# Seeking a Better Fit: A Nanobody Against a MarR-Type Protein

Target, an HTH marR-type domain-containing protein from unclassified Methanomassiliicoccales: MSKVAFCPHCHRAVSSVKYGDRIVLYLDRFKPLPEDVRDIKDPRRFTAEGLSDSLGIPIAAVYRAKEQLVAQGILDLTLRWRLNKDGKRVFMFSLTPRGRAYAAALRAFQQSMEEALP

Starting nanobody: QVQLQESGGGLVQAGGSLRLSCAASGTTSGIAVMGWYRQAPGKERELVAGIARLGQTRYADSVKSRFTISRDNAKNTVYLQMNSLKPEDTAVYYCAALDDTVSLTRYWGQGTQVTVSS

Co-folded model of the target and the binder:
């Protein structure tokens, strides 16, 4: 799936920014990750592959959303990683305190919009 | 403390277009959601569109295919592109912002008049 989801011809908006909010709300469902990666009970859940699988978001879009979330101070650029089967480092996504405050605002936005609709 | 300044309203013929802008100033680093409400004479204020900092959008059903909300986070400005305007869109349009604090404080602009003549 395209990394930039806006299609100029059909005017549908499918973007990595949109996927970013879904990732934030998903991560906010879990307690902060332990500093020691060995203490993380389900580490795959917090990887790009795990997020892609859990949310149905293309893996390339997860990586693009990561860049935006880190730039906004919402994700922690952490050294919490482990090797996968291919010997590559796989980093784990963790919300910063600012990221958790943003998630709270998103939930309020969703509730307010629903209450305002006829 | 956040101040919102709307611009871009006016008189337009049915079928025409307008673009509203709302610039936020003051303590803007914590604005999570911006959007537009409208109020026609004798009617309740209703949601038109909202956009989260990372791009999640919502629209009222009555405007969904005709209006597009967008946001420039660097300028803390939200835009509402209004196409295929109808006389029923005549209203005062209010910019609104929601911060990402525990208080979830909501801020309002002064409103800008949009009048669509048949």

The target site includes a helix carrying R98, Y102, A105, L106, F109 and M113, helical patches around D21 and Q68, and a loop from R12 to K18. Numbering runs sequentially along each chain and follows no antibody scheme.

All structures and binding changes here are computed, and none is measured. Mutations are always in the binder, and each variant is compared with the baseline, the best design so far.

## 1. G30S+G50F+L98V

Problem: Is G30S+G50F+L98V predicted to bind more strongly than the starting design, or more weakly?

Solution: More strongly, and it becomes the baseline. The start has no reliable placement on the target. Now F50 in CDR2 meets target F109, Q110 and M113, V98 in CDR3 meets target A105 and F109, and S30 grazes target R98. Hydrophobic burial plausibly helps, though the mutations are not separated here.

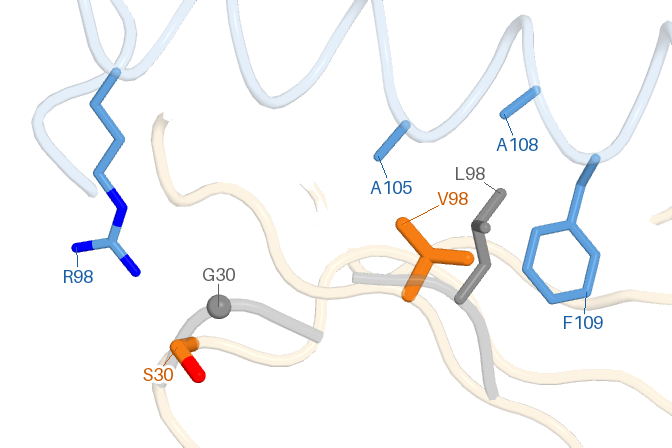
L98V and G30S near target R98, A105 and F109, with old side chains gray, new ones orange and target residues blue. Here and below, any dashes link polar atoms that lie close in one sampled model; some don't hold up in repeat predictions, and the text doesn't count them.

## 2. R58E

Problem: Does R58E improve predicted recognition?

Solution: Yes, greatly, and it is kept. R58 only brushes target Q110 and M113, whereas E58 rests against target S15. Binder T57 gains a backbone hydrogen bond with target S16, and binder Q56 reaches target L106, suggesting a better-seated CDR2.

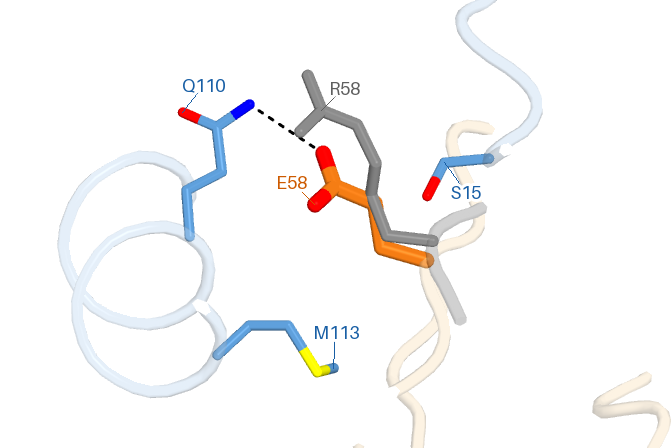
R58E with target S15, Q110 and M113.

## 3. T57Y

Problem: Would T57Y likely compromise the binder's hold?

Solution: Unlikely; the predicted hold is about the same, and T57 stays. Tyrosine adds packing against target S16 and preserves the hydrogen bond between their backbones, which presumably depends little on the side chain.

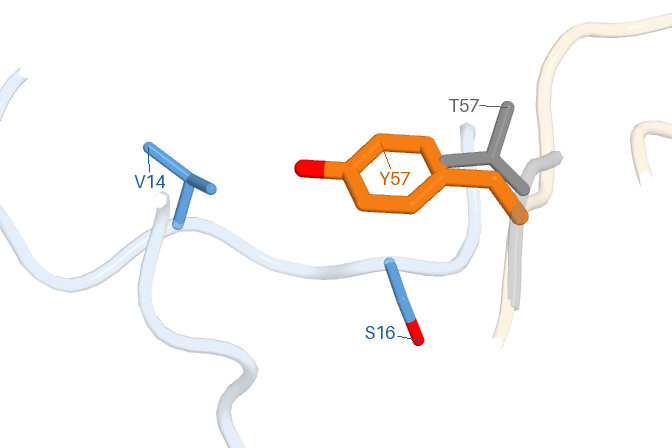
T57Y with target V14 and S16.

## 4. V33L

Problem: For predicted binding, is V33L an improvement or a regression?

Solution: A large regression. V33 in CDR1 nestles against target A105, L106 and F109; with leucine, the binder cannot be placed reliably. The space probably cannot accommodate a longer side chain.

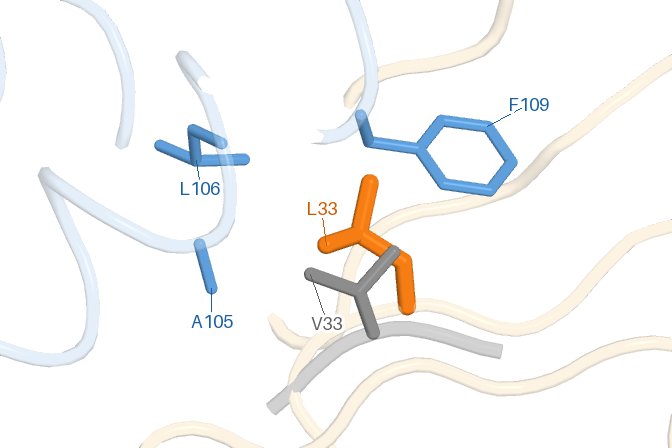
V33L with target A105, L106 and F109.

## 5. D100E

Problem: True or false: D100E strengthens predicted binding.

Solution: False; modelled binding is far weaker. D100 in CDR3 forms a salt bridge with target R98 and lies against target A101 and Y102. Glutamate keeps the bridge but leaves Y102, the binder shifts, and its S29 loses a hydrogen bond to target R98. Length seems to matter even with charge conserved.

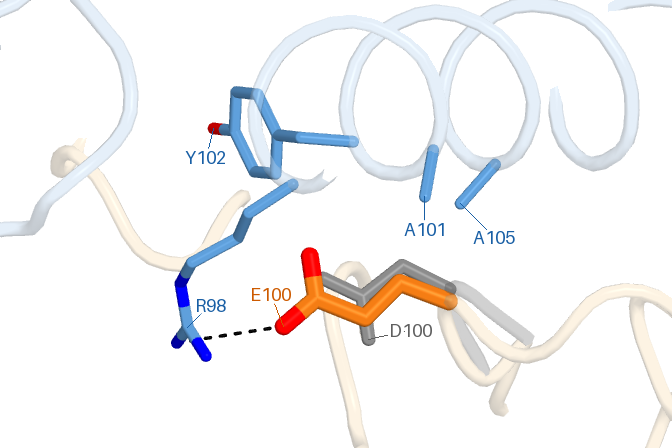
D100E with target R98, A101 and Y102, the old binder laid onto the new pose.

## 6. A32G+V33I+D100T

Problem: Is computed binding worse or better with A32G+V33I+D100T?

Solution: Much worse, with no dependable pose. The mutations remove a methyl group touching target Y102, enlarge a side chain against the helix, and remove the charge paired with target R98. Any could contribute.

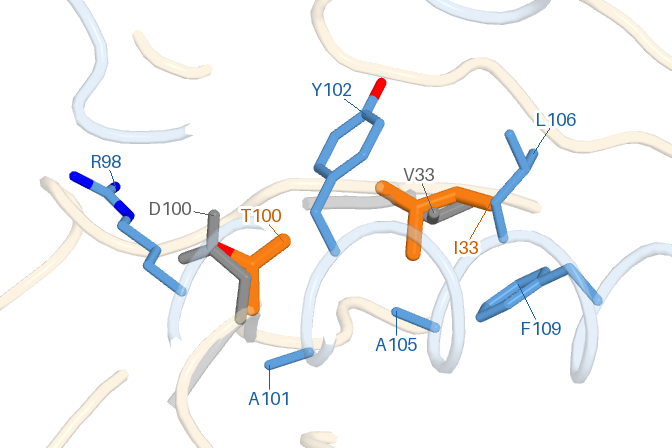
V33I and D100T laid onto the earlier pose, with target R98, Y102 and F109.

## 7. G55I

Problem: Should G55I give a stronger binder or a weaker one?

Solution: A far weaker one is predicted. The backbone of G55 in CDR2 hydrogen-bonds to target D21, while the variant finds no convincing fit. The loop may need glycine's small size or backbone freedom.

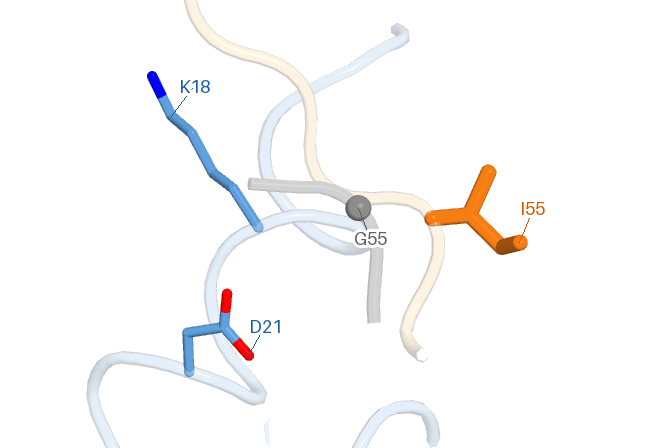
G55I with target K18 and D21.

## 8. L54F+E58D+V98M

Problem: Does L54F+E58D+V98M confer improved recognition?

Solution: No, predicted recognition worsens sharply and the pose becomes uncertain. Baseline L54 sits among target D21, Q68, L69, I74 and Y102. Phenylalanine might crowd that pocket, but shortening binder E58 or lengthening binder V98 could also be responsible.

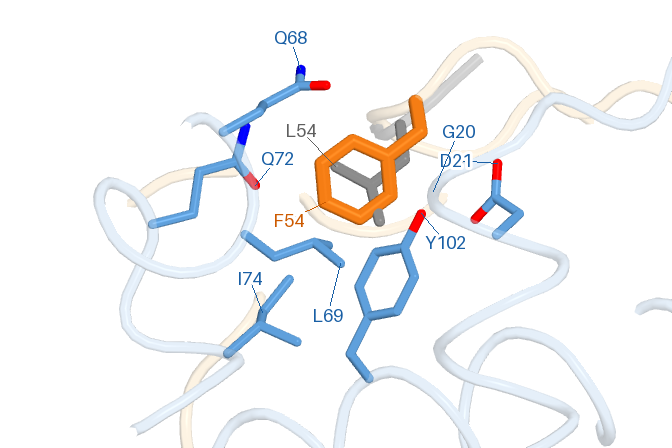
L54F laid onto the earlier pose, with target D21, L69, I74 and Y102.

## 9. D100K

Problem: Is D100K likely to loosen the binder's hold?

Solution: Yes, the predicted loss is severe, and no trustworthy pose remains. Lysine brings a positive charge where aspartate pairs with target R98, probably turning attraction into repulsion while adding length.

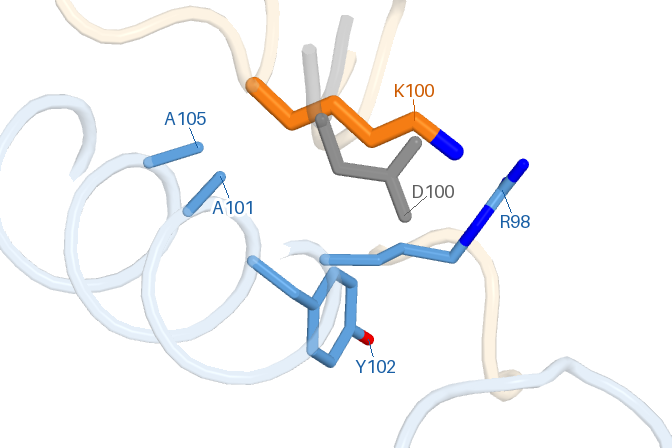
D100K with target R98, A101 and Y102.

## 10. T57H+V98Y+D99S

Problem: Is T57H+V98Y+D99S a step forward or back in modelled binding?

Solution: A long step back, leaving the pose unresolved. Binder position 57 tolerates tyrosine and D99 only skims target A105, so crowding of binder Y98 against target A105 and F109 is a reasonable but unproven explanation.

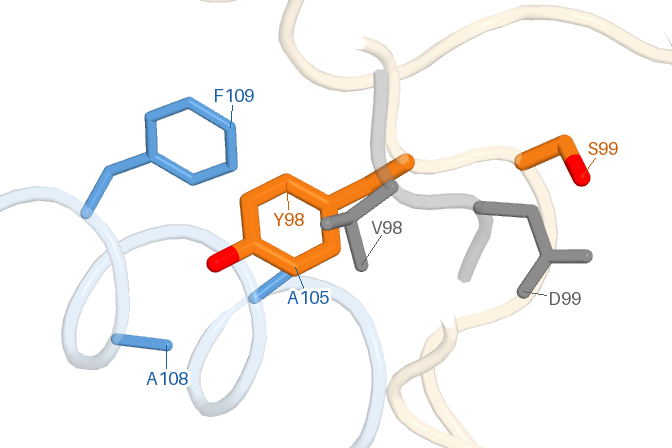
V98Y and D99S laid onto the earlier pose, with target A105, A108 and F109.

## 11. E58S

Problem: True or false: E58S is expected to strengthen binding.

Solution: False; predicted binding weakens. Glutamate's packing on target S15 gives way to glancing contact with target S15 and M113, and binder G55 loses its hydrogen bond to target D21. Serine may brace CDR2 less well.

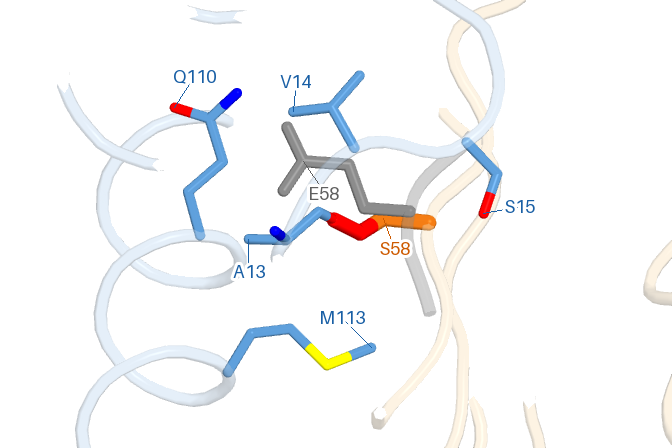
E58S with target S15 and M113.

## 12. Q56M

Problem: Is predicted binding worse or better with Q56M?

Solution: Better, giving a new baseline. Methionine keeps glutamine's contacts with target V17, D21 and L106 and adds target Q110. Framework T68 of the binder reaches target A13, although binder G55 loses its hydrogen bond. A nonpolar side chain probably suits the neighbouring valine and leucine.

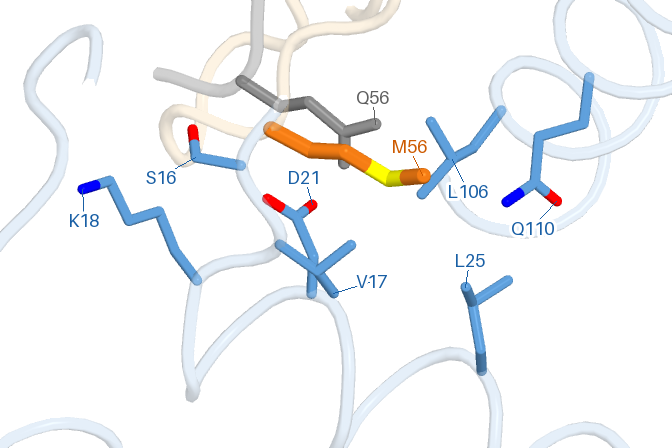
Q56M with target V17, D21, L106 and Q110.

## 13. A32G

Problem: Which describes A32G, a stronger predicted binder or a weaker one?

Solution: A weaker one. Alanine in CDR1 leans on target Y102, which glycine hardly reaches. Binder A52 picks up contact with that tyrosine, apparently without making up for the missing methyl group.

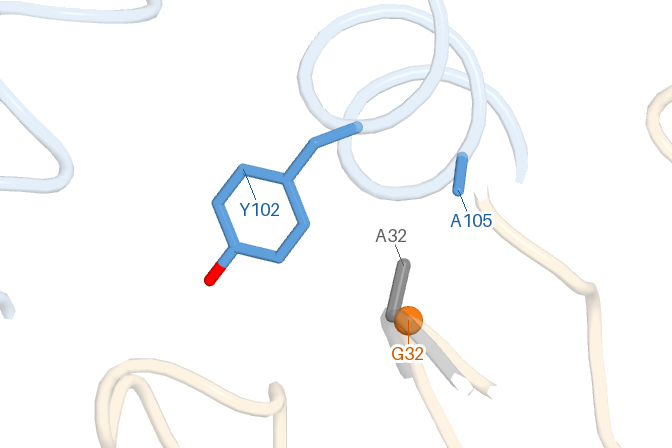
A32G with target Y102 and A105.

## 14. F50L+Y59N+D100E

Problem: Does F50L+Y59N+D100E improve modelled recognition?

Solution: No, it worsens greatly. Binder L50 misses target L106, and N59 gives up tyrosine's contacts with target V14 and S15. Binder E100 retains aspartate's contacts, yet that mutation is harmful alone in variant 5, so the blame cannot be apportioned.

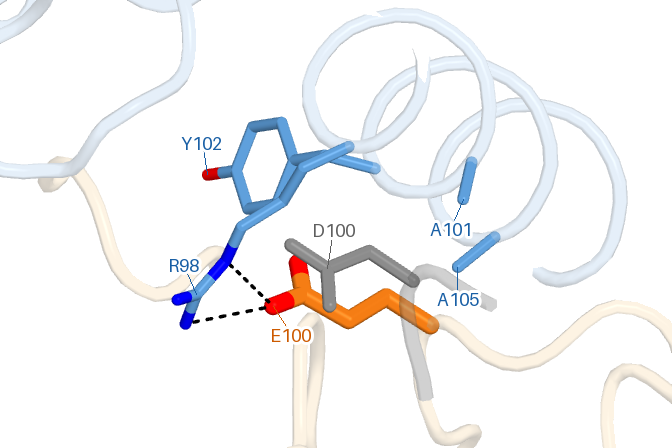
D100E with target R98, A101 and Y102.

## 15. V98A

Problem: Would V98A likely compromise the hold?

Solution: Unlikely; the predicted hold is comparable, and V98 stays. Alanine keeps target F109 but loses target A105. CDR2 gains some contacts and sheds others, so the changes may balance.

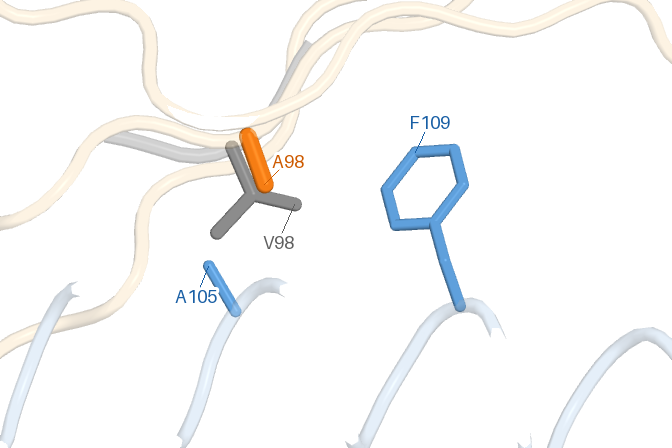
V98A with target A105 and F109.

## 16. L54S

Problem: In computed binding, is L54S an improvement or a regression?

Solution: A regression. Serine touches target K18 and hydrogen-bonds to target D21, but abandons leucine's contacts with target Q68, L69, I74 and Y102. Binder M56 and Y59 also lose backbone hydrogen bonds. Filling the pocket appears worth more than the new polar contact.

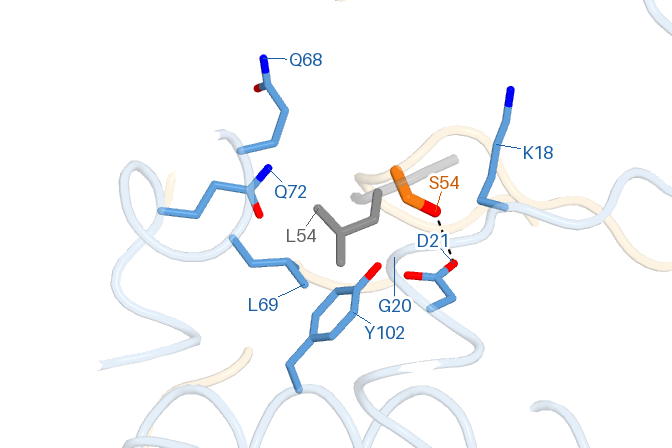
L54S with target K18, D21, L69 and Y102.

## 17. F50G

Problem: True or false: F50G strengthens modelled binding.

Solution: False; it is predicted to be far weaker. Phenylalanine spans target L106, F109, Q110 and M113, whereas glycine scarcely meets F109 and the binder shifts. This reversal isolates one mutation from variant 1 and supports the ring's role as an anchor.

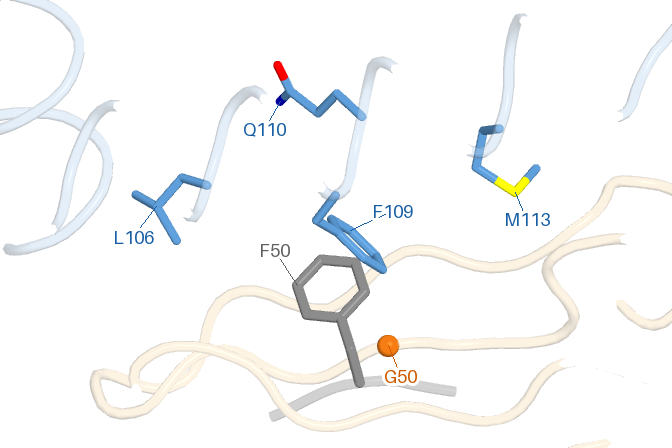
F50G with target L106, F109, Q110 and M113.

## What this target wants

The best design is variant 12, carrying G30S+G50F+Q56M+R58E+L98V. It has a confidently modelled interface and is predicted to bind far better than the start.

Its sequence: QVQLQESGGGLVQAGGSLRLSCAASGTTSSIAVMGWYRQAPGKERELVAFIARLGMTEYADSVKSRFTISRDNAKNTVYLQMNSLKPEDTAVYYCAAVDDTVSLTRYWGQGTQVTVSS

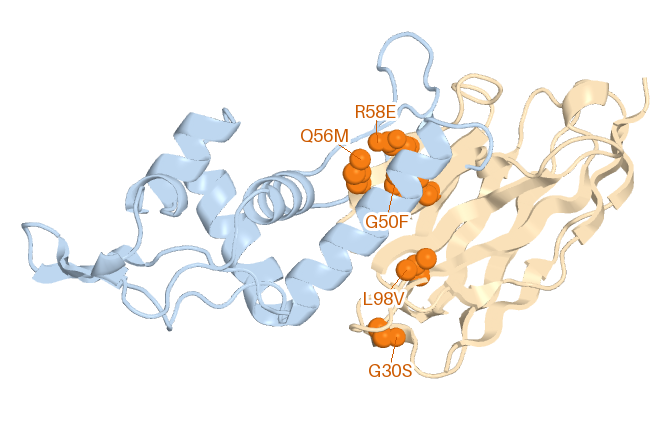
The final complex, target pale blue and binder pale orange, with side chains that differ from the start as orange spheres.

The predictions favor closely sized hydrophobic side chains against the target's Y102 to M113 helix: phenylalanine at binder position 50, valine at 33, alanine at 32, and valine or alanine at 98. Beside them, they favor a short acid, binder D100, facing target R98.

In the binder's CDR2, they favor leucine in the pocket at 54, glycine at 55, methionine at 56 and glutamate at 58. E58 makes no notable contact in the final model, so its benefit may be indirect. Binder T57 and Y59 engage the target loop through backbone hydrogen bonds, and position 57 also accepts tyrosine.

The predictions disfavor extra bulk at binder positions 33 and 55, a longer or positive side chain at 100, arginine or serine at 58, and trimming the side chains at 32, 50 or 54.